User: The target is Dps, a viral DNA-binding ferritin-like protein: MIEELISRVFYARNVAHFEHWRAKGDGSFAKHMSLGDFYDDVIDAIDKLVEAYQGAFELVGNIPAPKVAERDVLKLLEADAGWIEEHHEDICKGNRAVGNLVDSVTDTYLTAIYKLRNLK

The starting design is an 84-residue minibinder: HLTSEMLRQIEMLQWLVIMVALAKDPEALRRRARGRVAQFARRFPQLADQAEEFRRGVDEVPTEASEDGFTAEEFDAFAREYDQ

The two are predicted to dock like this:
Amino acid sequence: MIEELISRVFYARNVAHFEHWRAKGDGSFAKHMSLGDFYDDVIDAIDKLVEAYQGAFELVGNIPAPKVAERDVLKLLEADAGWIEEHHEDICKGNRAVGNLVDSVTDTYLTAIYKLRNLK
Amino acid sequence: HLTSEMLRQIEMLQWLVIMVALAKDPEALRRRARGRVAQFARRFPQLADQAEEFRRGVDEVPTEASEDGFTAEEFDAFAREYDQ
């Protein structure tokens, strides 16, 4: 589960990064800033989670290559937030510290979703 | 085990697959991406299995050429950003 979570987070981060990088020619300043905030915040959250996970359990295996399917950043973030909540227990395996760090990842998603829905 | 440095490099590999999938000229970007995966594999032999996963991803990702897709120039610009 952790490998799939990492793959999903990296995909979302890369999509947000590409949209952020290209947004100056299309879209609002607010969209540009919201994507930049997500891109920056989620990397810290996932890095801390991976470190704690490997400390609590076993080493993380191979990260799957992305399934490049959803390209709408808002829809992607909504799908990933739902996926993370559905698999929360499977990822954290009852460890509260790992669970808190999974929640920090979700928080970056929910914050970005709020901003994107309410800007433009 | 995976360090933050290794995670950043694996994220770059994923970026290669994404840019190929969303490319203006998918075969031009596939050639570039293959080169970068090979370069990663030479620099990080301890991640050989990970490199192979993404080599397959670059080769196999479904593509459809798009006027709005990523250009070779954009690929090169993003590659330089990750090299920082």

Where does it sit?

Advisor: Binder helix 1 lies along target F10, Y11, N14 and F18. Helix 3 meets the target loop around I63, while helix 4 and the preceding loop reach target W21 and R22. All structures and binding changes here are computed predictions, not measurements.

User: What do Q14M and E53Q do together?

Advisor: Binder Q14, in helix 1, hydrogen-bonds to the backbone of target S7 and Y11 and touches F10, Y11 and P66. Binder E53, in helix 3, rests on target P64 and A65, bonding to the A65 backbone. The predicted effect is positive, and this mutant becomes the running best. The methionine keeps target F10 and P66, the new glutamine bonds to the target I63 backbone, and binder R8 gains a salt bridge to target D47. Several helix 1 contacts disappear, so the binder may be settling differently. Neither swap can be credited alone.

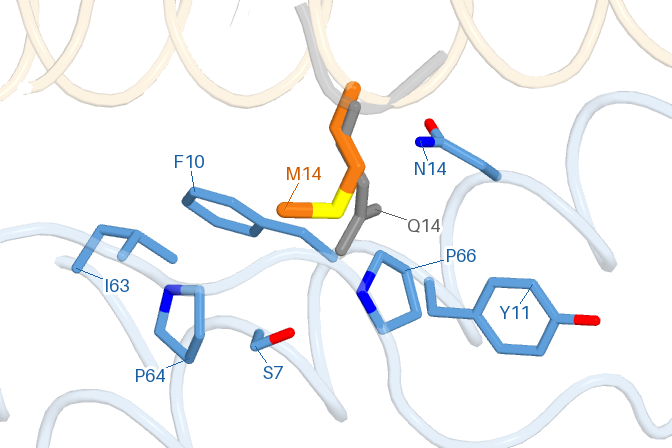
Q14M is shown near target F10, Y11 and P66, with the old side chain gray, the new one orange and target residues blue. These views use one predicted model apiece and draw its polar contacts as dashes; the discussion ignores those that don't recur across predictions.

User: What about D68S with E74D?

Advisor: Binder loop residue D68 makes a backbone hydrogen bond with target R22, while E74, in helix 4, forms a salt bridge with that arginine and touches target W21. This mutant is expected to be a much weaker binder and is dropped. Neither shorter replacement holds a steady target contact, suggesting that releasing both links to R22 loosens this end of the interface.

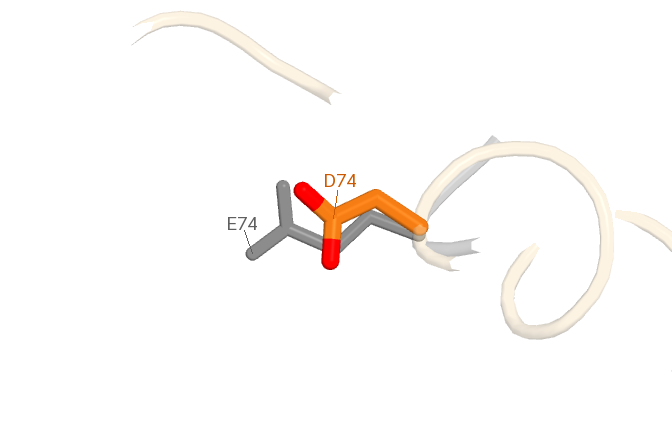
E74D is shown with the old binder laid onto the new pose and no target residue close enough to draw.

User: How does E11N fare?

Advisor: Binder E11, in helix 1, lies against target F10 and forms a salt bridge with R13. The predicted effect is negative, so E11 stays. Asparagine keeps F10 and hydrogen-bonds to target N14, but the R13 bridge goes, as does the one from binder R8 to target D47. Those charge pairs may matter in this particular sequence.

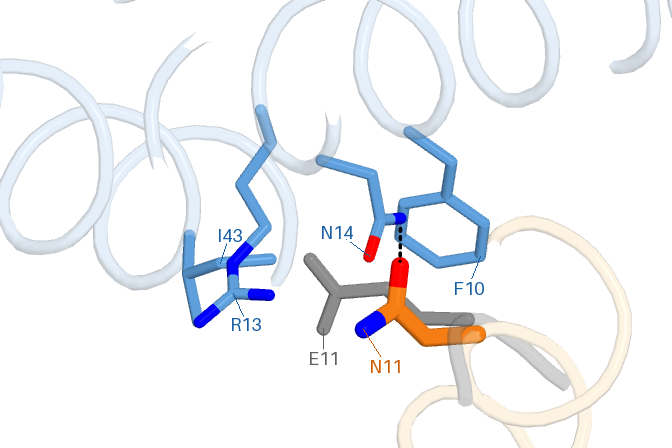
E11N is shown beside target F10, R13 and N14.

User: And A77Y with F78V, in helix 4?

Advisor: Binder A77 touches target W21, and binder F78 rests against target H17. The pair is expected to give a weaker binder and is discarded. Tyrosine still meets W21, but valine has no lasting target contact. Losing the reach of the phenylalanine ring is a plausible cause, though the tyrosine could contribute.

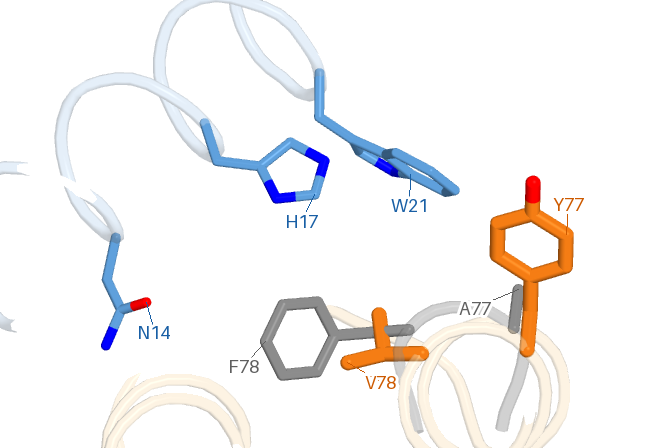
A77Y and F78V appear with target N14, H17 and W21.

User: What happens with R8E and Y82L?

Advisor: Binder R8, in helix 1, pairs with target D47 and touches I43, close to the similarly charged R13. Binder Y82, in helix 4, only grazes target R13 and Y39. The predicted effect is strongly negative, and the running best stands. Neither new residue keeps a steady contact. Glutamate may be repelled by target D47, but that cannot be separated from the loss of the tyrosine.

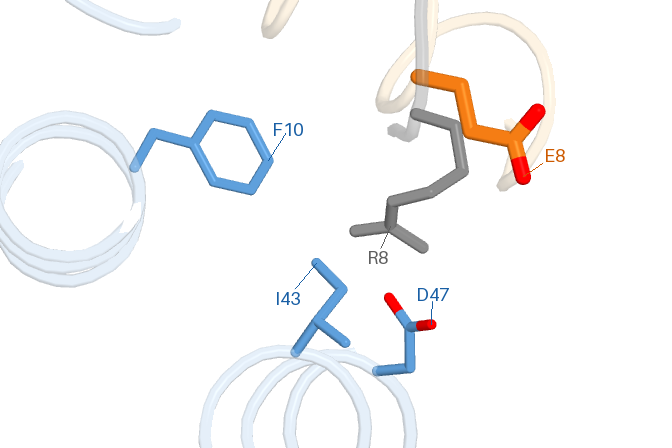
R8E is shown with target F10, I43 and D47.

User: What does W15G do?

Advisor: Binder W15, in helix 1, lies across target N14, V15 and F18. The mutant is expected to be a stronger binder and becomes the running best. Glycine hardly reaches the target, but binder I18 and M19 now meet target F18, and binder V17 meets target P66. Glycine usually destabilizes a helix, so removing the bulky ring may more than compensate by letting its neighbors settle against the target.

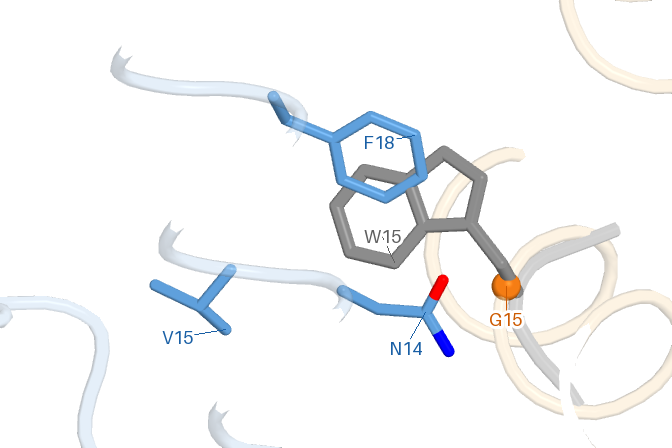
W15G is shown against target N14, V15 and F18.

User: What about Q50N, in helix 3?

Advisor: Binder Q50 touches target N62 and I63 and hydrogen-bonds to the I63 backbone. Predicted binding is about the same, so Q50 stays. Asparagine gives up the packing against I63 but keeps N62 and the hydrogen bond, which may be what counts here.

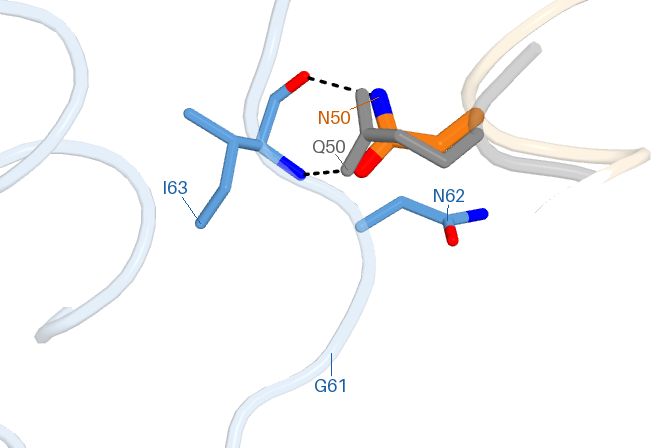
Q50N appears beside target G61, N62 and I63.

User: And M14Q, restoring the starting residue?

Advisor: Binder M14 now sits among target S7, F10, Y11 and P66. The predicted effect is neutral, and methionine remains. Glutamine touches P66 and hydrogen-bonds to target S7 and the backbone of Y11 and P64. It seems to trade nonpolar packing for polar bonds of similar worth.

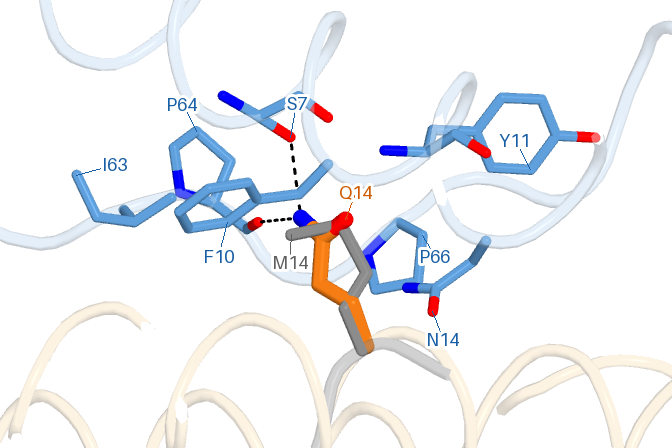
M14Q is shown among target S7, Y11, P64 and P66.

User: How does F70E turn out?

Advisor: Binder F70, in the loop before helix 4, leans on target F18 and R22. This mutant is expected to be a weaker binder and is set aside. Although glutamate could in principle pair with arginine, it finds no steady partner, and binder D68 and E74 both lose their bonds to R22. The ring probably helps hold this region in place.

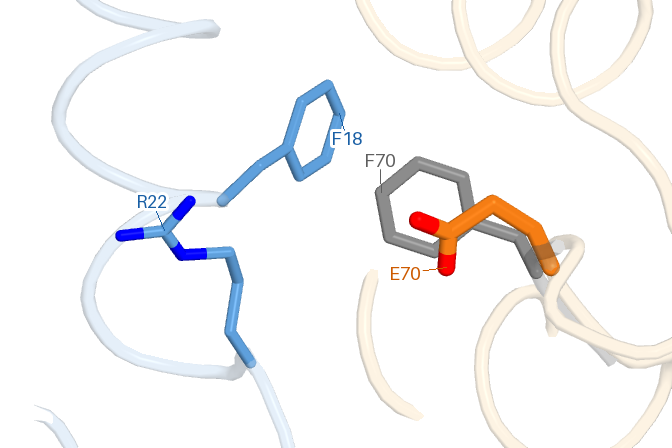
F70E is shown with target F18 and R22.

User: What does M14N give?

Advisor: Binder M14 again starts in contact with target S7, F10, Y11 and P66. The predicted effect is positive, making this mutant the running best. The asparagine retains F10 and P66 while hydrogen-bonding to the backbone of S7 and Y11 and to the target's own N14. Since glutamine brings no gain over methionine, the shorter amide probably fits these polar partners better.

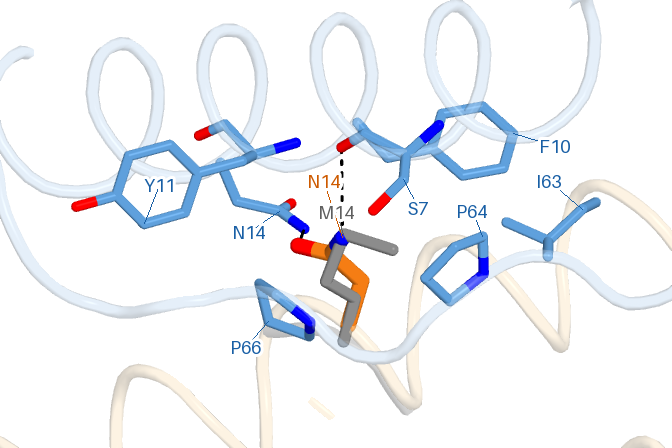
M14N is shown among target S7, F10, Y11, N14 and P66.

User: What about Q50V with G57L, both in helix 3?

Advisor: Binder Q50 touches target N62 and I63 and bonds to the I63 backbone, while binder G57 just brushes target A65. The mutant is expected to be a much weaker binder and is not kept. Valine touches only N62, and its side chain cannot hydrogen-bond. Leucine reaches target A65 and P66, while binder V17 loses P66. The missing bond, crowding by leucine, or both could be responsible.

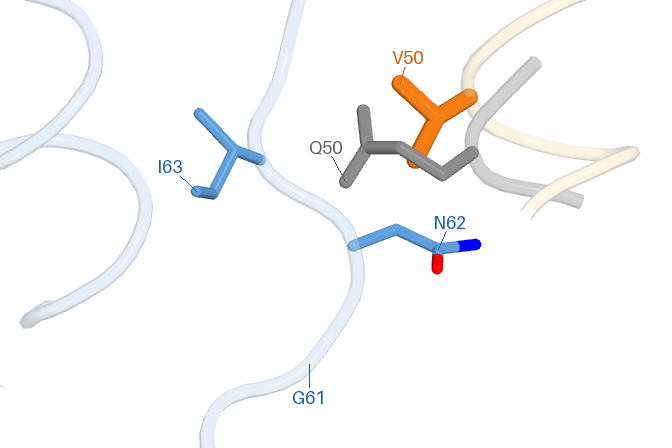
Q50V appears beside target G61, N62 and I63.

User: And L22V with E74D?

Advisor: Binder L22, in helix 1, touches target V68 and R71, and binder E74 pairs with target R22. Predicted binding is essentially unchanged, so neither swap carries forward. Valine keeps R71, while aspartate loses the salt bridge and only skims target W21. That bridge therefore looks dispensable here. The earlier large drop may reflect D68S or the combined loss, though the surrounding sequence differs.

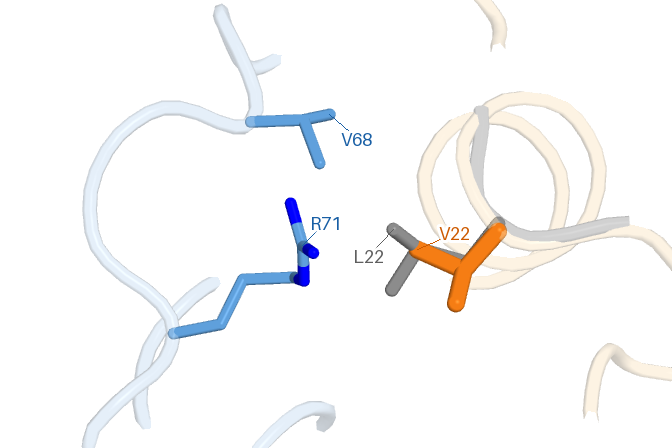
L22V is shown with target V68 and R71.

User: What do I18L and D49N do?

Advisor: Binder I18, in helix 1, rests on target Y11 and F18, while binder D49, in helix 3, scarcely meets target N62. The predicted effect is neutral, leaving the running best in place. Leucine adds target N14 and V15 to its contacts, and the asparagine stays peripheral. Either hydrophobic shape seems adequate at binder position 18.

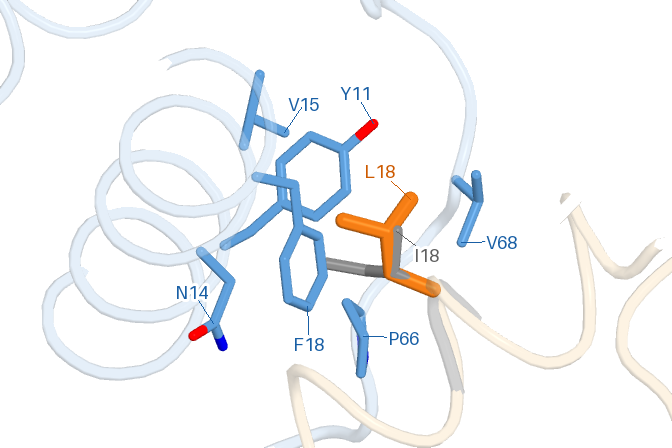
I18L is shown against target Y11, N14, V15 and F18.

User: How about E11N with G35A?

Advisor: Binder E11 touches target F10, R13 and I43, with a salt bridge to R13 and a backbone hydrogen bond to target N14. Binder G35, in helix 2, has no steady target contact. The mutant is expected to bind about as well and is not adopted. Asparagine keeps F10 and adds a bond to target N14, perhaps offsetting the lost salt bridges to target R13 and D47. Alanine stays off the interface.

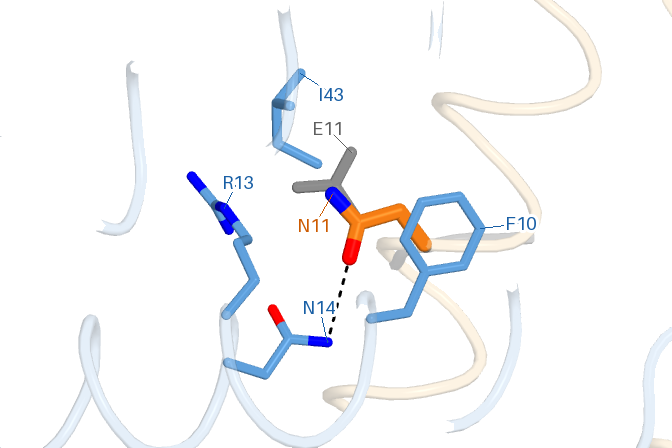
E11N appears with target F10, R13, N14 and I43.

User: What does R8K do?

Advisor: Binder R8 forms a salt bridge with target D47. Predicted binding hardly moves, and arginine stays. Lysine keeps the positive charge but no steady contact, so the bridge itself seems unnecessary. The drop with R8E and Y82L more likely involves charge reversal, the leucine, or both.

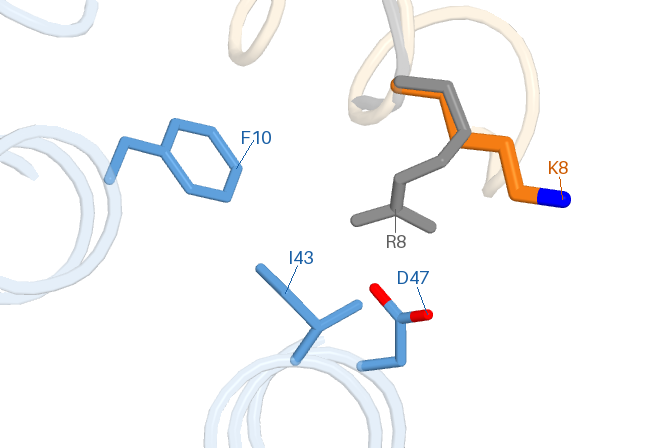
R8K is shown with target F10, I43 and D47.

User: And E11N alone, on the current running best?

Advisor: Binder E11 has the same contacts with target F10, R13, N14 and I43. This time the predicted effect is neutral, and glutamate remains. Asparagine again touches F10 and bonds to target N14, while binder R8 loses target D47 and binder E81 loses target H17. With W15G and M14N now present, the interface may depend less on its salt bridges.

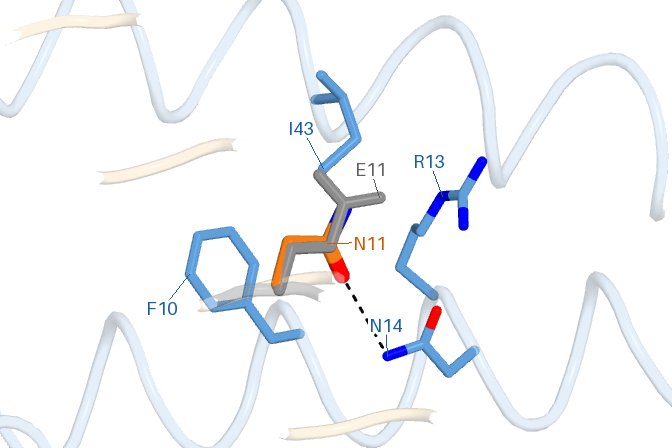
E11N is shown beside target F10, R13 and N14.

User: What about E11D with Y82F?

Advisor: Both binder residues meet target R13, E11 through its salt bridge and Y82 through a hydrogen bond. The mutant is expected to bind similarly, so the running best holds. Aspartate preserves the bridge, loses target I43 and adds a bond to target N14. Phenylalanine, lacking the hydroxyl, only grazes R13. Both changes seem tolerated, though opposing effects could cancel.

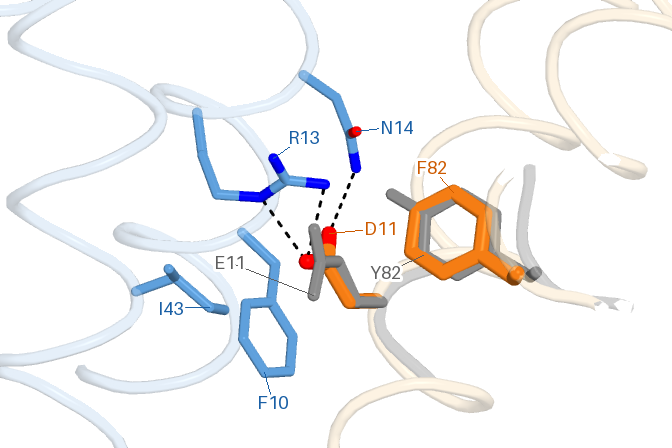
E11D and Y82F appear with target F10, R13, N14 and I43.

User: Which design is best overall?

Advisor: It carries Q14N, W15G and E53Q relative to the start. It is expected to be a much stronger binder, and its interface is predicted with confidence.

Its sequence is: HLTSEMLRQIEMLNGLVIMVALAKDPEALRRRARGRVAQFARRFPQLADQAEQFRRGVDEVPTEASEDGFTAEEFDAFAREYDQ

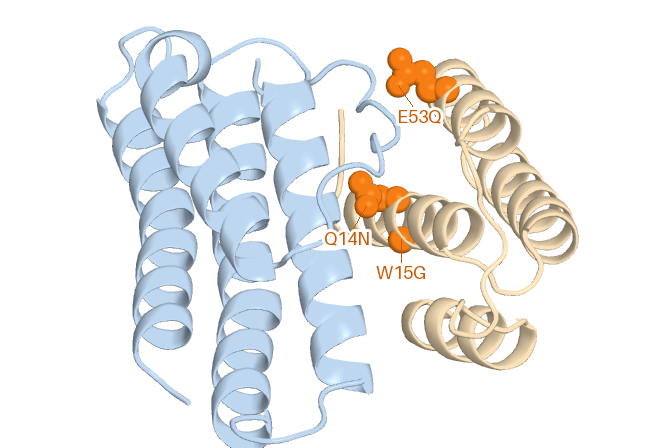
The whole final complex shows the target in pale blue and the binder in pale orange, with side chains that differ from the start as orange spheres.

User: What does this target want from a binder?

Advisor: The predictions favor a helix that fits closely along target F10, Y11 and F18, with hydrophobic side chains at binder positions 7, 10, 18 and 19. They prefer asparagine at binder position 14, bonding to the target backbone, and glycine over bulky tryptophan at 15. On one flank, an amide at binder position 50 holds the target I63 backbone. On the other, aromatic binder F70 and F78 cover target H17, F18, W21 and R22, with binder D68 also bonding to R22.

Individual salt bridges from binder positions 8, 11 and 74 look less important in the best design. The predictions argue against glutamate at binder position 70 and, on the evidence of paired swaps only, against an acid at 8 with leucine at 82, shortening 68 and 74 together, tyrosine at 77 with valine at 78, and removing the amide at 50 while adding bulk at 57.